# Fitting a minibinder to the loops and strands of a cupin

How can a small helical protein grip a surface that mixes greasy patches with charges of both signs? On this bacterial cupin type-2 domain-containing protein, proline- and methionine-bearing loops lie beside acidic side chains and strands that carry arginines. A binder must cover the nonpolar atoms without stranding the polar ones.

Target sequence: MPHPNKIDFSAIEWISPMPGVRFKRHVVGNKQLRLVEYSREFAEPDWCVKGHTGYVIDGELEIDFDGTPVLYNTGDAINIPAGEENRHKAKILSEKATVFLSEDV

Starting binder, 73 residues: GRVFSEAELKRIFKEVYRRFYRRRREQGMSAAEAARILARSLEITDNMSLSQLEALKDFDFLAGMYREYLREQ

All structures and effects on binding described here are computed, not measured. Substitutions always belong to the binder, and target residues are marked as such. Each design is compared with the working design, the best so far, which changes only when its substitutions are said to be kept.

## The acidic loop and its neighbors

Design 1. Binder Arg23 forms a salt bridge with target Asp46, while binder Asp58 hydrogen-bonds through the backbone to target Gln32 and Lys50 and touches target Val105. What does Arg23Phe + Asp58Val do?

Prediction: The pair is predicted to impair binding, and no reliable pose emerges. Phenylalanine cannot form the salt bridge, a plausible cost, though either substitution could be responsible.

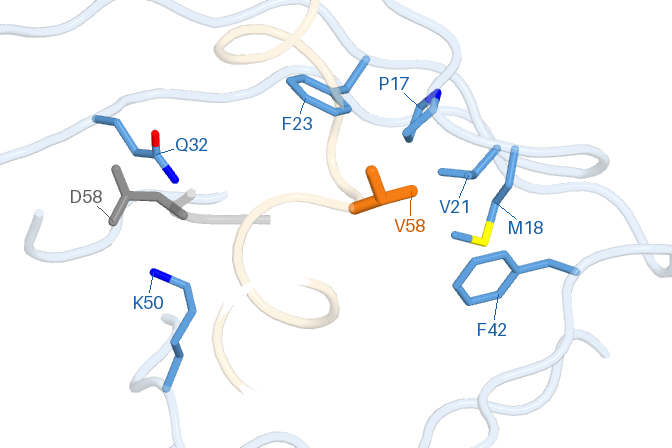
Asp58Val, overlaid on the earlier pose, near target Gln32 and Lys50, with the old side chain gray, the new one orange and target residues blue. Only one of the repeated predictions is pictured each time, with dashes for its possible hydrogen bonds; the text counts only contacts that most of the models share.

Design 2. Binder Tyr17 rests on target Pro17 and hydrogen-bonds to its backbone, and binder Ile37 meets target Pro19. Binder Asp60 pairs with target Arg34 and hydrogen-bonds to target Tyr38, close to the like charges of target Glu44 and Glu103. How does Tyr17Arg + Ile37Leu + Asp60Thr fare?

Prediction: Predicted affinity is lower, and the binder's placement is uncertain. Losing the tyrosine ring against proline may contribute.

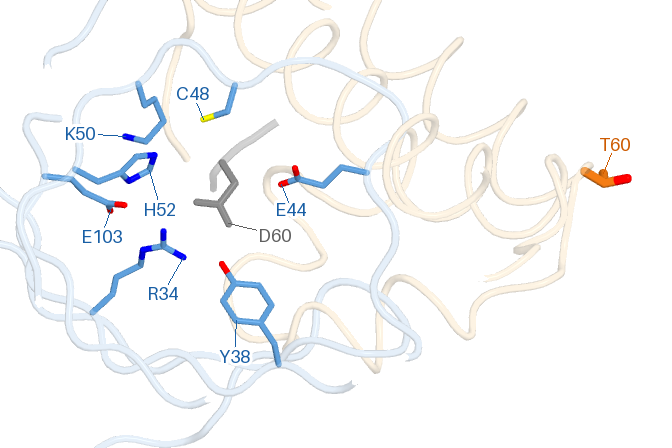
Asp60Thr, overlaid on the earlier pose, near target Arg34, Tyr38 and Glu44.

Design 3. Binder Gln27 grazes target Pro45, and binder Asp60 pairs with target Arg34. What follows from Gln27Glu + Asp60Val?

Prediction: This is predicted to be deleterious, with no dependable pose. Glu27 brings negative charge toward an acidic loop, and Val60 gives up a salt bridge without offering another; both may matter.

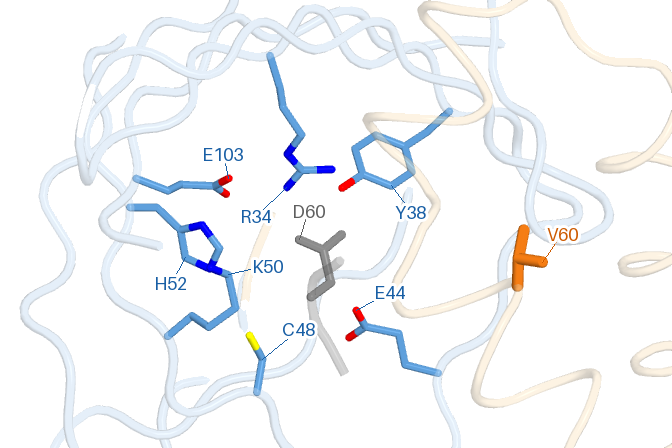
Asp60Val, overlaid on the earlier pose, near target Arg34, Glu44 and Glu103.

Design 4. Binder Phe20 lies against target Met18 and Pro45, binder Ile37 against target Pro19, and binder Phe61 across target Met18, Phe42 and Glu44 through Asp46. What is the effect of Phe20Tyr + Ile37Gln + Phe61Val?

Prediction: The combination is predicted to improve binding greatly, and all three are kept. Tyr20 retains its packing and adds a hydrogen bond to the backbone of target Ala43. Gln37 still meets target Pro19, while Val61 rests on target Asp46. Binder Gln27 now packs against target Pro45, and binder Asp58 pairs with target Arg25. The new hydroxyl and reduced bulk may let the loop settle closer, but their shares cannot be separated.

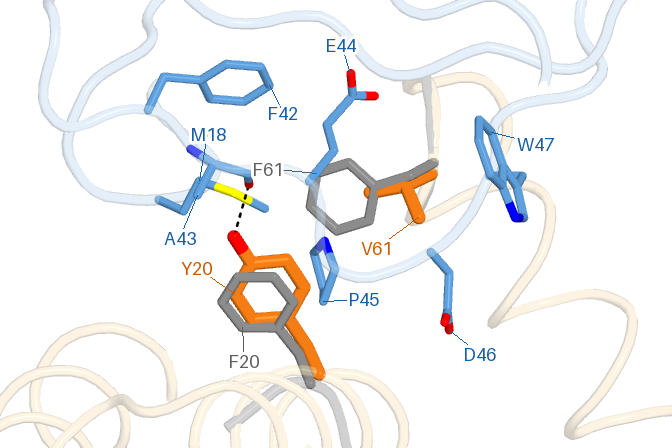
Phe61Val and Phe20Tyr near target Met18, Ala43, Pro45 and Asp46.

## The strand face and the flanking prolines

Design 5. Binder Ala55 sits against target Phe23 and Arg25, and binder Asp58 pairs with that arginine. What happens with Ala55Trp + Asp58Tyr?

Prediction: Predicted affinity is much lower, and no convincing complex forms. Two large rings probably crowd the strand face while removing a salt bridge.

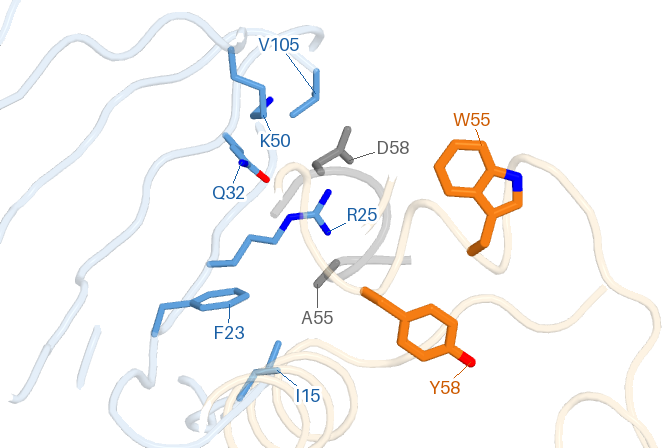
Asp58Tyr and Ala55Trp, overlaid on the earlier pose, near target Phe23, Arg25 and Gln32.

Design 6. Binder Arg24 touches target Pro45, and binder Arg40 has no stable partner on the target. How does Arg24Leu + Arg40Glu compare?

Prediction: The pair is predicted to be strongly beneficial, and both are kept. Leu24 covers target Ala43 and Pro45, and Glu40 leans on target Pro19. Binder Tyr17 gains contact with target Met18, binder Phe59 with target Arg34, and binder Arg36 pairs with target Glu41. Better nonpolar coverage of the loops is a likely contributor.

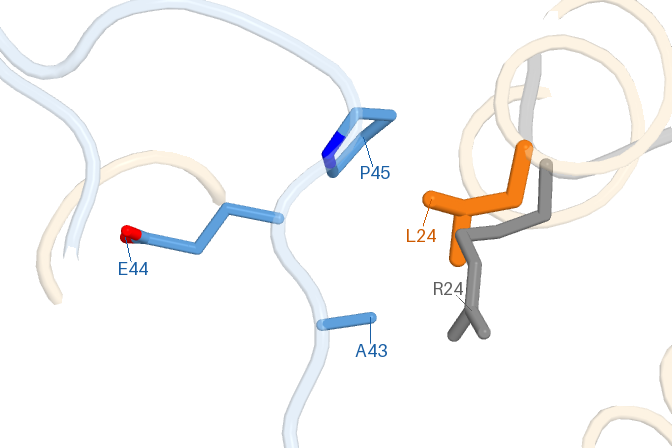
Arg24Leu beside target Ala43, Glu44 and Pro45.

Design 7. Binder Arg36 pairs with target Glu41, while binder Ala55 touches target Arg25 and binder Asp58 pairs with it. What does Arg36Lys + Ala55Arg + Asp58Glu do?

Prediction: It is predicted to impair binding. Lys36 preserves its salt bridge, but Arg55 lies against target Ile15 and Glu58 merely brushes target Lys50. Both lose target Arg25, and binder Phe59 loses target Arg34. Despite new contacts elsewhere, the longer side chains seem to loosen the fit on the strands.

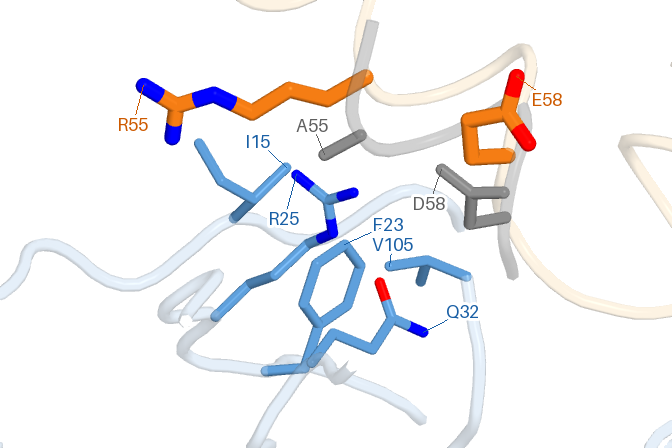
Asp58Glu and Ala55Arg near target Ile15, Arg25 and Gln32.

Design 8. Binder Tyr17 covers target Pro17 and Met18, and binder Val61 contacts target Glu44, Asp46 and Cys48. What comes of Tyr17Val + Val61Arg?

Prediction: Predicted affinity is far lower, with no trustworthy pose. Valine cannot supply the tyrosine's hydrogen bond, and arginine may be too large at position 61 despite the nearby acids.

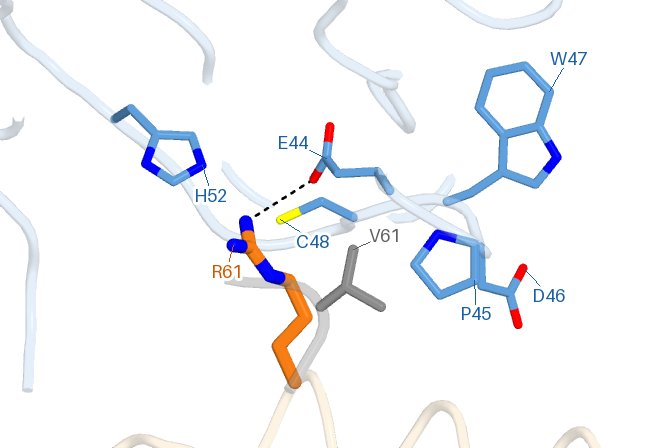
Val61Arg near target Glu44, Asp46 and Cys48.

Design 9. Binder Ser41 and Met48 lightly touch the target loop around Pro17, and binder Ala55 meets target Arg25. How does Ser41Ala + Met48His + Ala55Glu fare?

Prediction: The set is predicted to be strongly deleterious, leaving the pose unresolved. Glutamate could complement the target arginine but may lack room. The other substitutions could also disturb the binder's own packing.

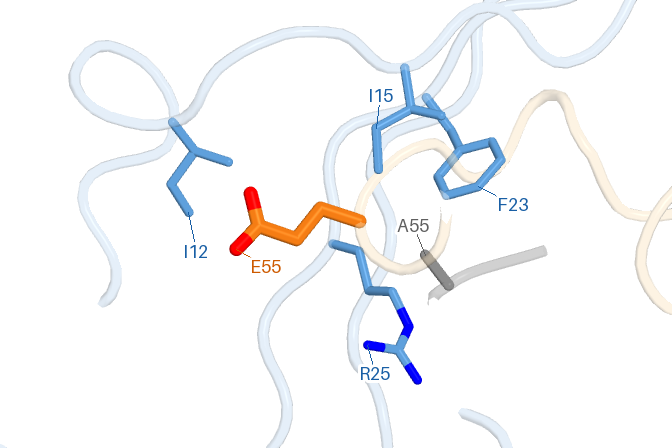
Ala55Glu, overlaid on the earlier pose, near target Ile15, Phe23 and Arg25.

## Around target Pro45

Design 10. Binder Leu24 covers target Ala43 and Pro45, binder Met29 grazes target Ala43, and binder Glu40 touches target Pro19. What is expected of Leu24Phe + Met29Ile + Glu40Lys?

Prediction: These are predicted to impair binding severely, and no pose is well supported. A rigid ring may fit the loop less well than leucine, although the charge reversal at position 40 clouds that reading.

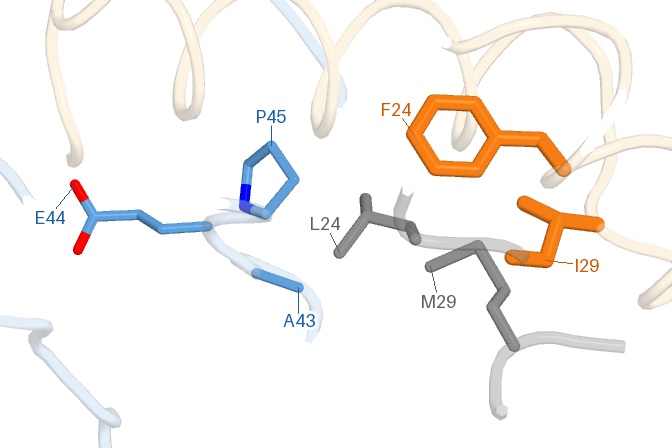
Leu24Phe and Met29Ile, overlaid on the earlier pose, near target Ala43 and Pro45.

Design 11. Binder Gln27 touches target Pro45 and hydrogen-bonds to its backbone, while binder Leu56 rests on target Pro17. What does Gln27Asn + Leu56Ser do?

Prediction: Predicted affinity is much lower, without a reliable pose. Asparagine may fall short of the backbone, and serine offers proline little nonpolar surface.

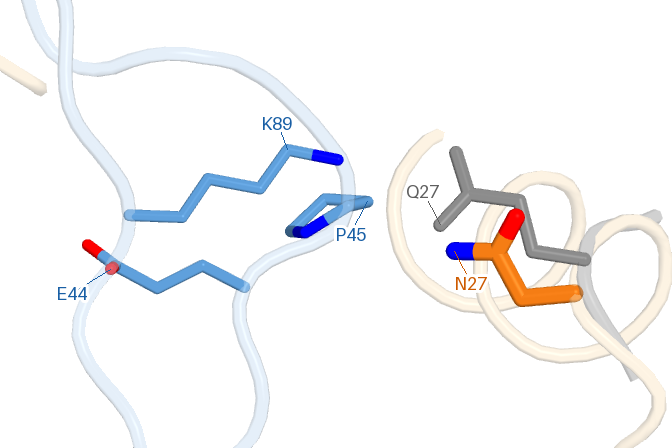
Gln27Asn, overlaid on the earlier pose, near target Glu44 and Pro45.

Design 12. Binder Tyr20 packs against target Met18 and Pro45 and bonds to the backbone of target Ala43; binder Leu24 covers target Ala43 and Pro45. How does Tyr20Phe + Leu24Met compare?

Prediction: The pair is predicted to be deleterious. Phe20 keeps the packing but loses the hydrogen bond, and Met24 spans target Ala43 through Pro45. Contacts with target Met18, Pro19 and Glu44 are lost by binder Tyr17, Glu40 and Val61, respectively. The hydroxyl may help hold the whole interface in register.

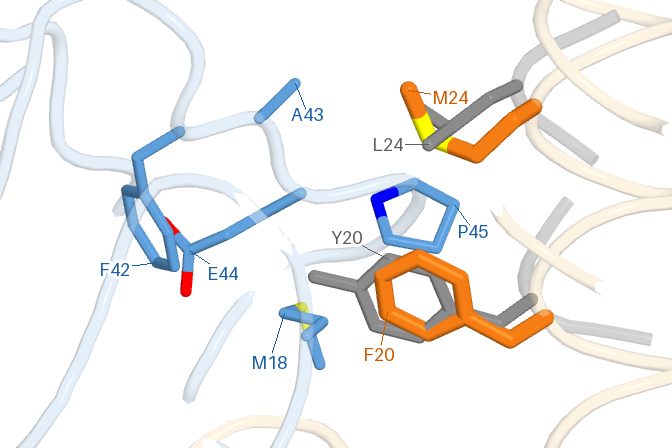
Tyr20Phe and Leu24Met near target Met18, Ala43 and Pro45.

Design 13. Binder Leu24 lies on target Ala43 and Pro45, and binder Ala55 on target Arg25. What follows from Leu24Lys + Ala55Leu?

Prediction: Predicted affinity is far lower, and the binder has no settled placement. Lysine puts charge on a nonpolar patch. Position 55 has now received aromatic, basic, acidic and aliphatic replacements, all in designs that fare worse, which suggests a size limit.

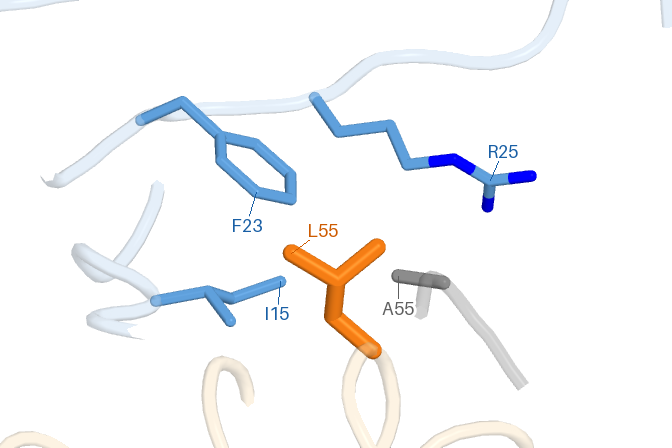
Ala55Leu, overlaid on the earlier pose, near target Ile15, Phe23 and Arg25.

Design 14. Binder Tyr20 links target Met18, Ala43 and Pro45, and binder Arg36 pairs with target Glu41. What is the effect of Tyr20Ile + Arg36Lys?

Prediction: It is predicted to impair binding greatly. Ile20 retains only target Pro45, and Lys36 has no lasting partner. Binder Tyr17, Gln27 and Val61 also lose contacts. Isoleucine is probably too short to connect the two loops.

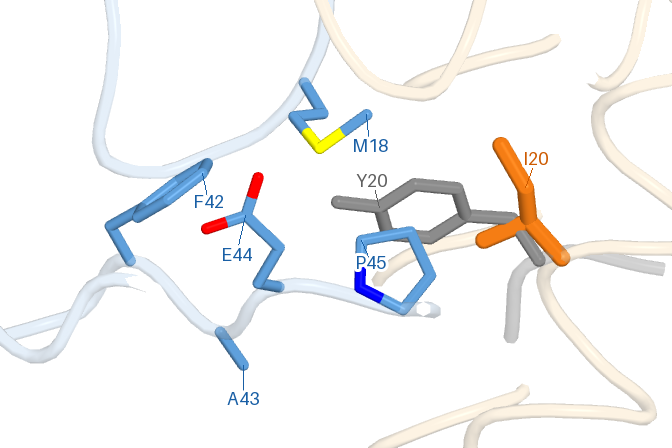
Tyr20Ile near target Met18, Ala43 and Pro45.

Design 15. Binder Arg23 pairs with target Asp46, and binder Met65 skims target Pro45. What happens with Arg23Tyr + Met65Ile?

Prediction: This is predicted to be strongly deleterious, with no credible pose. As in design 1, an aromatic ring replaces a salt bridge, which points to the charge without isolating it.

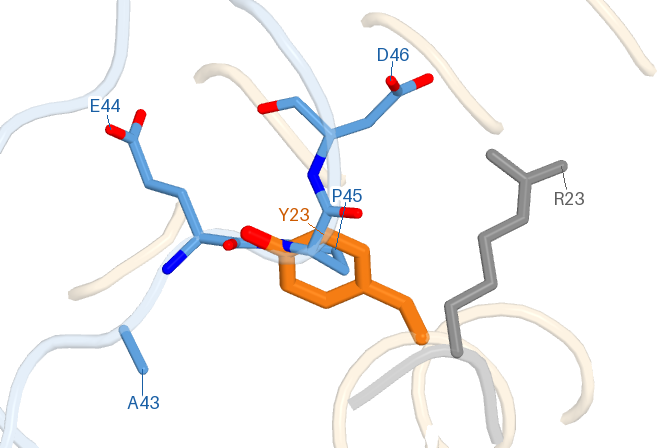
Arg23Tyr, overlaid on the earlier pose, near target Pro45 and Asp46.

## Between target Met18 and Lys50

Design 16. Binder Tyr20 links target Met18, Ala43 and Pro45, binder Ser41 grazes target Pro17 through Pro19, and binder Val61 meets target Glu44, Asp46 and Cys48. How does Tyr20Leu + Ser41Gln + Val61Phe fare?

Prediction: Predicted affinity is much lower, and the pose is uncertain. The tyrosine hydrogen bond is no longer possible, and two enlarged side chains may crowd the loops.

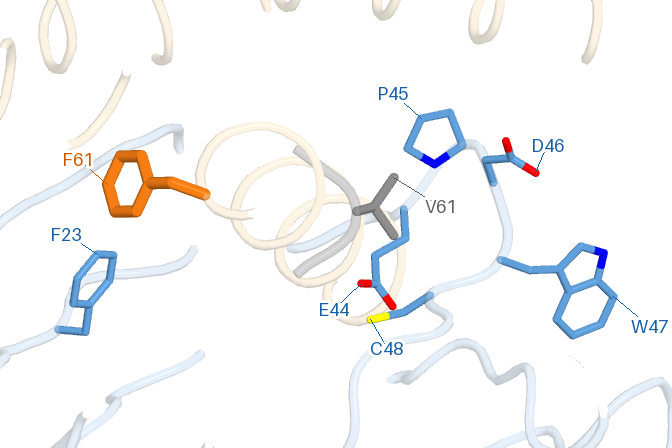
Val61Phe, overlaid on the earlier pose, near target Glu44, Asp46 and Cys48.

Design 17. Binder Tyr20 makes the same contacts, and binder Ala63 just reaches target Lys50. What does Tyr20Leu + Ala63Val do?

Prediction: The pair is predicted to impair binding severely, with no dependable pose. Tyr20Leu is shared with design 16, making it the likelier cause.

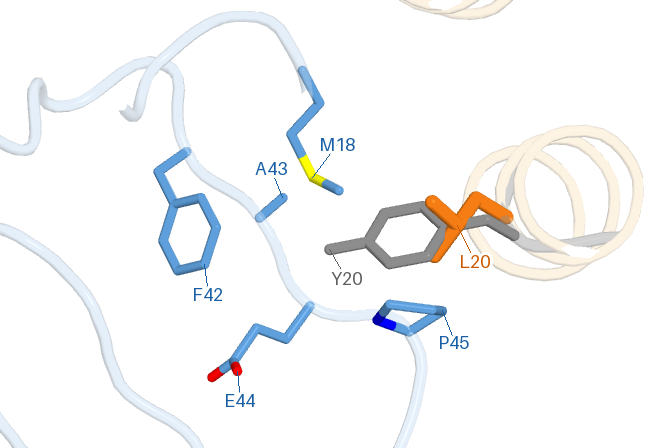
Tyr20Leu, overlaid on the earlier pose, near target Met18, Ala43 and Pro45.

Design 18. Binder Arg36 pairs with target Glu41, and binder Asp60 with target Arg34, close to target Glu44 and Glu103. What comes of Arg36Gln + Asp60Arg?

Prediction: The pair is predicted to improve binding, and both are kept. Gln36 has no steady contact, but binder Gln37 now hydrogen-bonds to target Glu41. Arg60 forms a salt bridge with target Glu44 and packs against target Cys48. Unlike threonine or valine, arginine can turn the local repulsion into attraction, which may outweigh the two salt bridges surrendered.

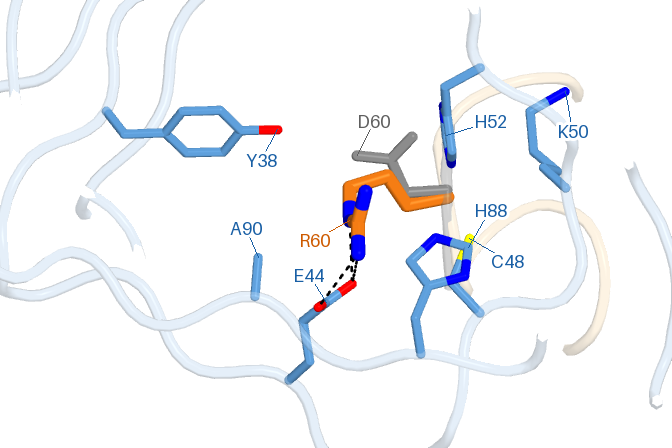
Asp60Arg near target Tyr38, Glu44 and Cys48.

Design 19. Binder Tyr20 links target Met18, Ala43 and Pro45, binder Gln37 contacts target Pro19 and Glu41, and binder Val61 meets target Pro45, Asp46 and Cys48. How does Tyr20Arg + Gln37Glu + Val61Phe compare?

Prediction: Predicted affinity is far lower, with no convincing pose. Likely costs include the lost tyrosine ring, repulsion between Glu37 and target Glu41, and renewed bulk at position 61.

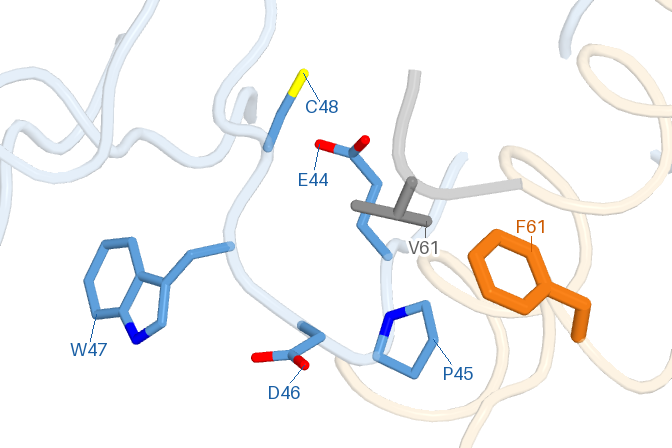
Val61Phe, overlaid on the earlier pose, near target Pro45, Asp46 and Cys48.

## What the site asks of a binder

Design 18 is the best overall, with a confidently modelled interface and much higher predicted affinity than the start. It carries Phe20Tyr + Arg24Leu + Arg36Gln + Ile37Gln + Arg40Glu + Asp60Arg + Phe61Val.

Final binder: GRVFSEAELKRIFKEVYRRYYRRLREQGMSAAEAAQQLAESLEITDNMSLSQLEALKDFRVLAGMYREYLREQ

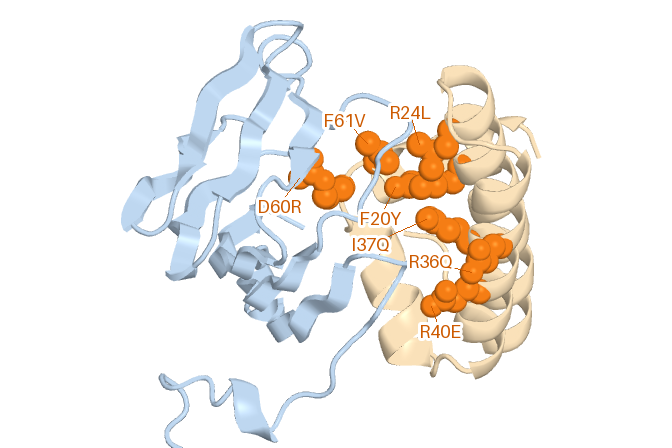
The final complex, with the target pale blue, the binder pale orange and side chains that differ from the start as orange spheres.

Every design combines substitutions, so preferences at single positions remain inferences. The predictions favor covering the target's Pro17–Pro19 loop with binder Tyr17, Leu56, Phe59 and Leu62, with Gln37 and Glu40 alongside. Around target Pro45, they favor a nonpolar leucine at binder position 24, a compact valine at 61, and Tyr20 and Gln27 to hydrogen-bond to the loop's backbone.

Charges are best matched locally: binder Arg23 to target Asp46, binder Arg60 to target Glu44, and binder Asp58 to target Arg25. The predictions weigh against enlarging binder positions 55 or 61, replacing either interface tyrosine, shortening Gln27 or Leu56, and placing acids at binder positions 27 or 37, beside the target's acidic loop.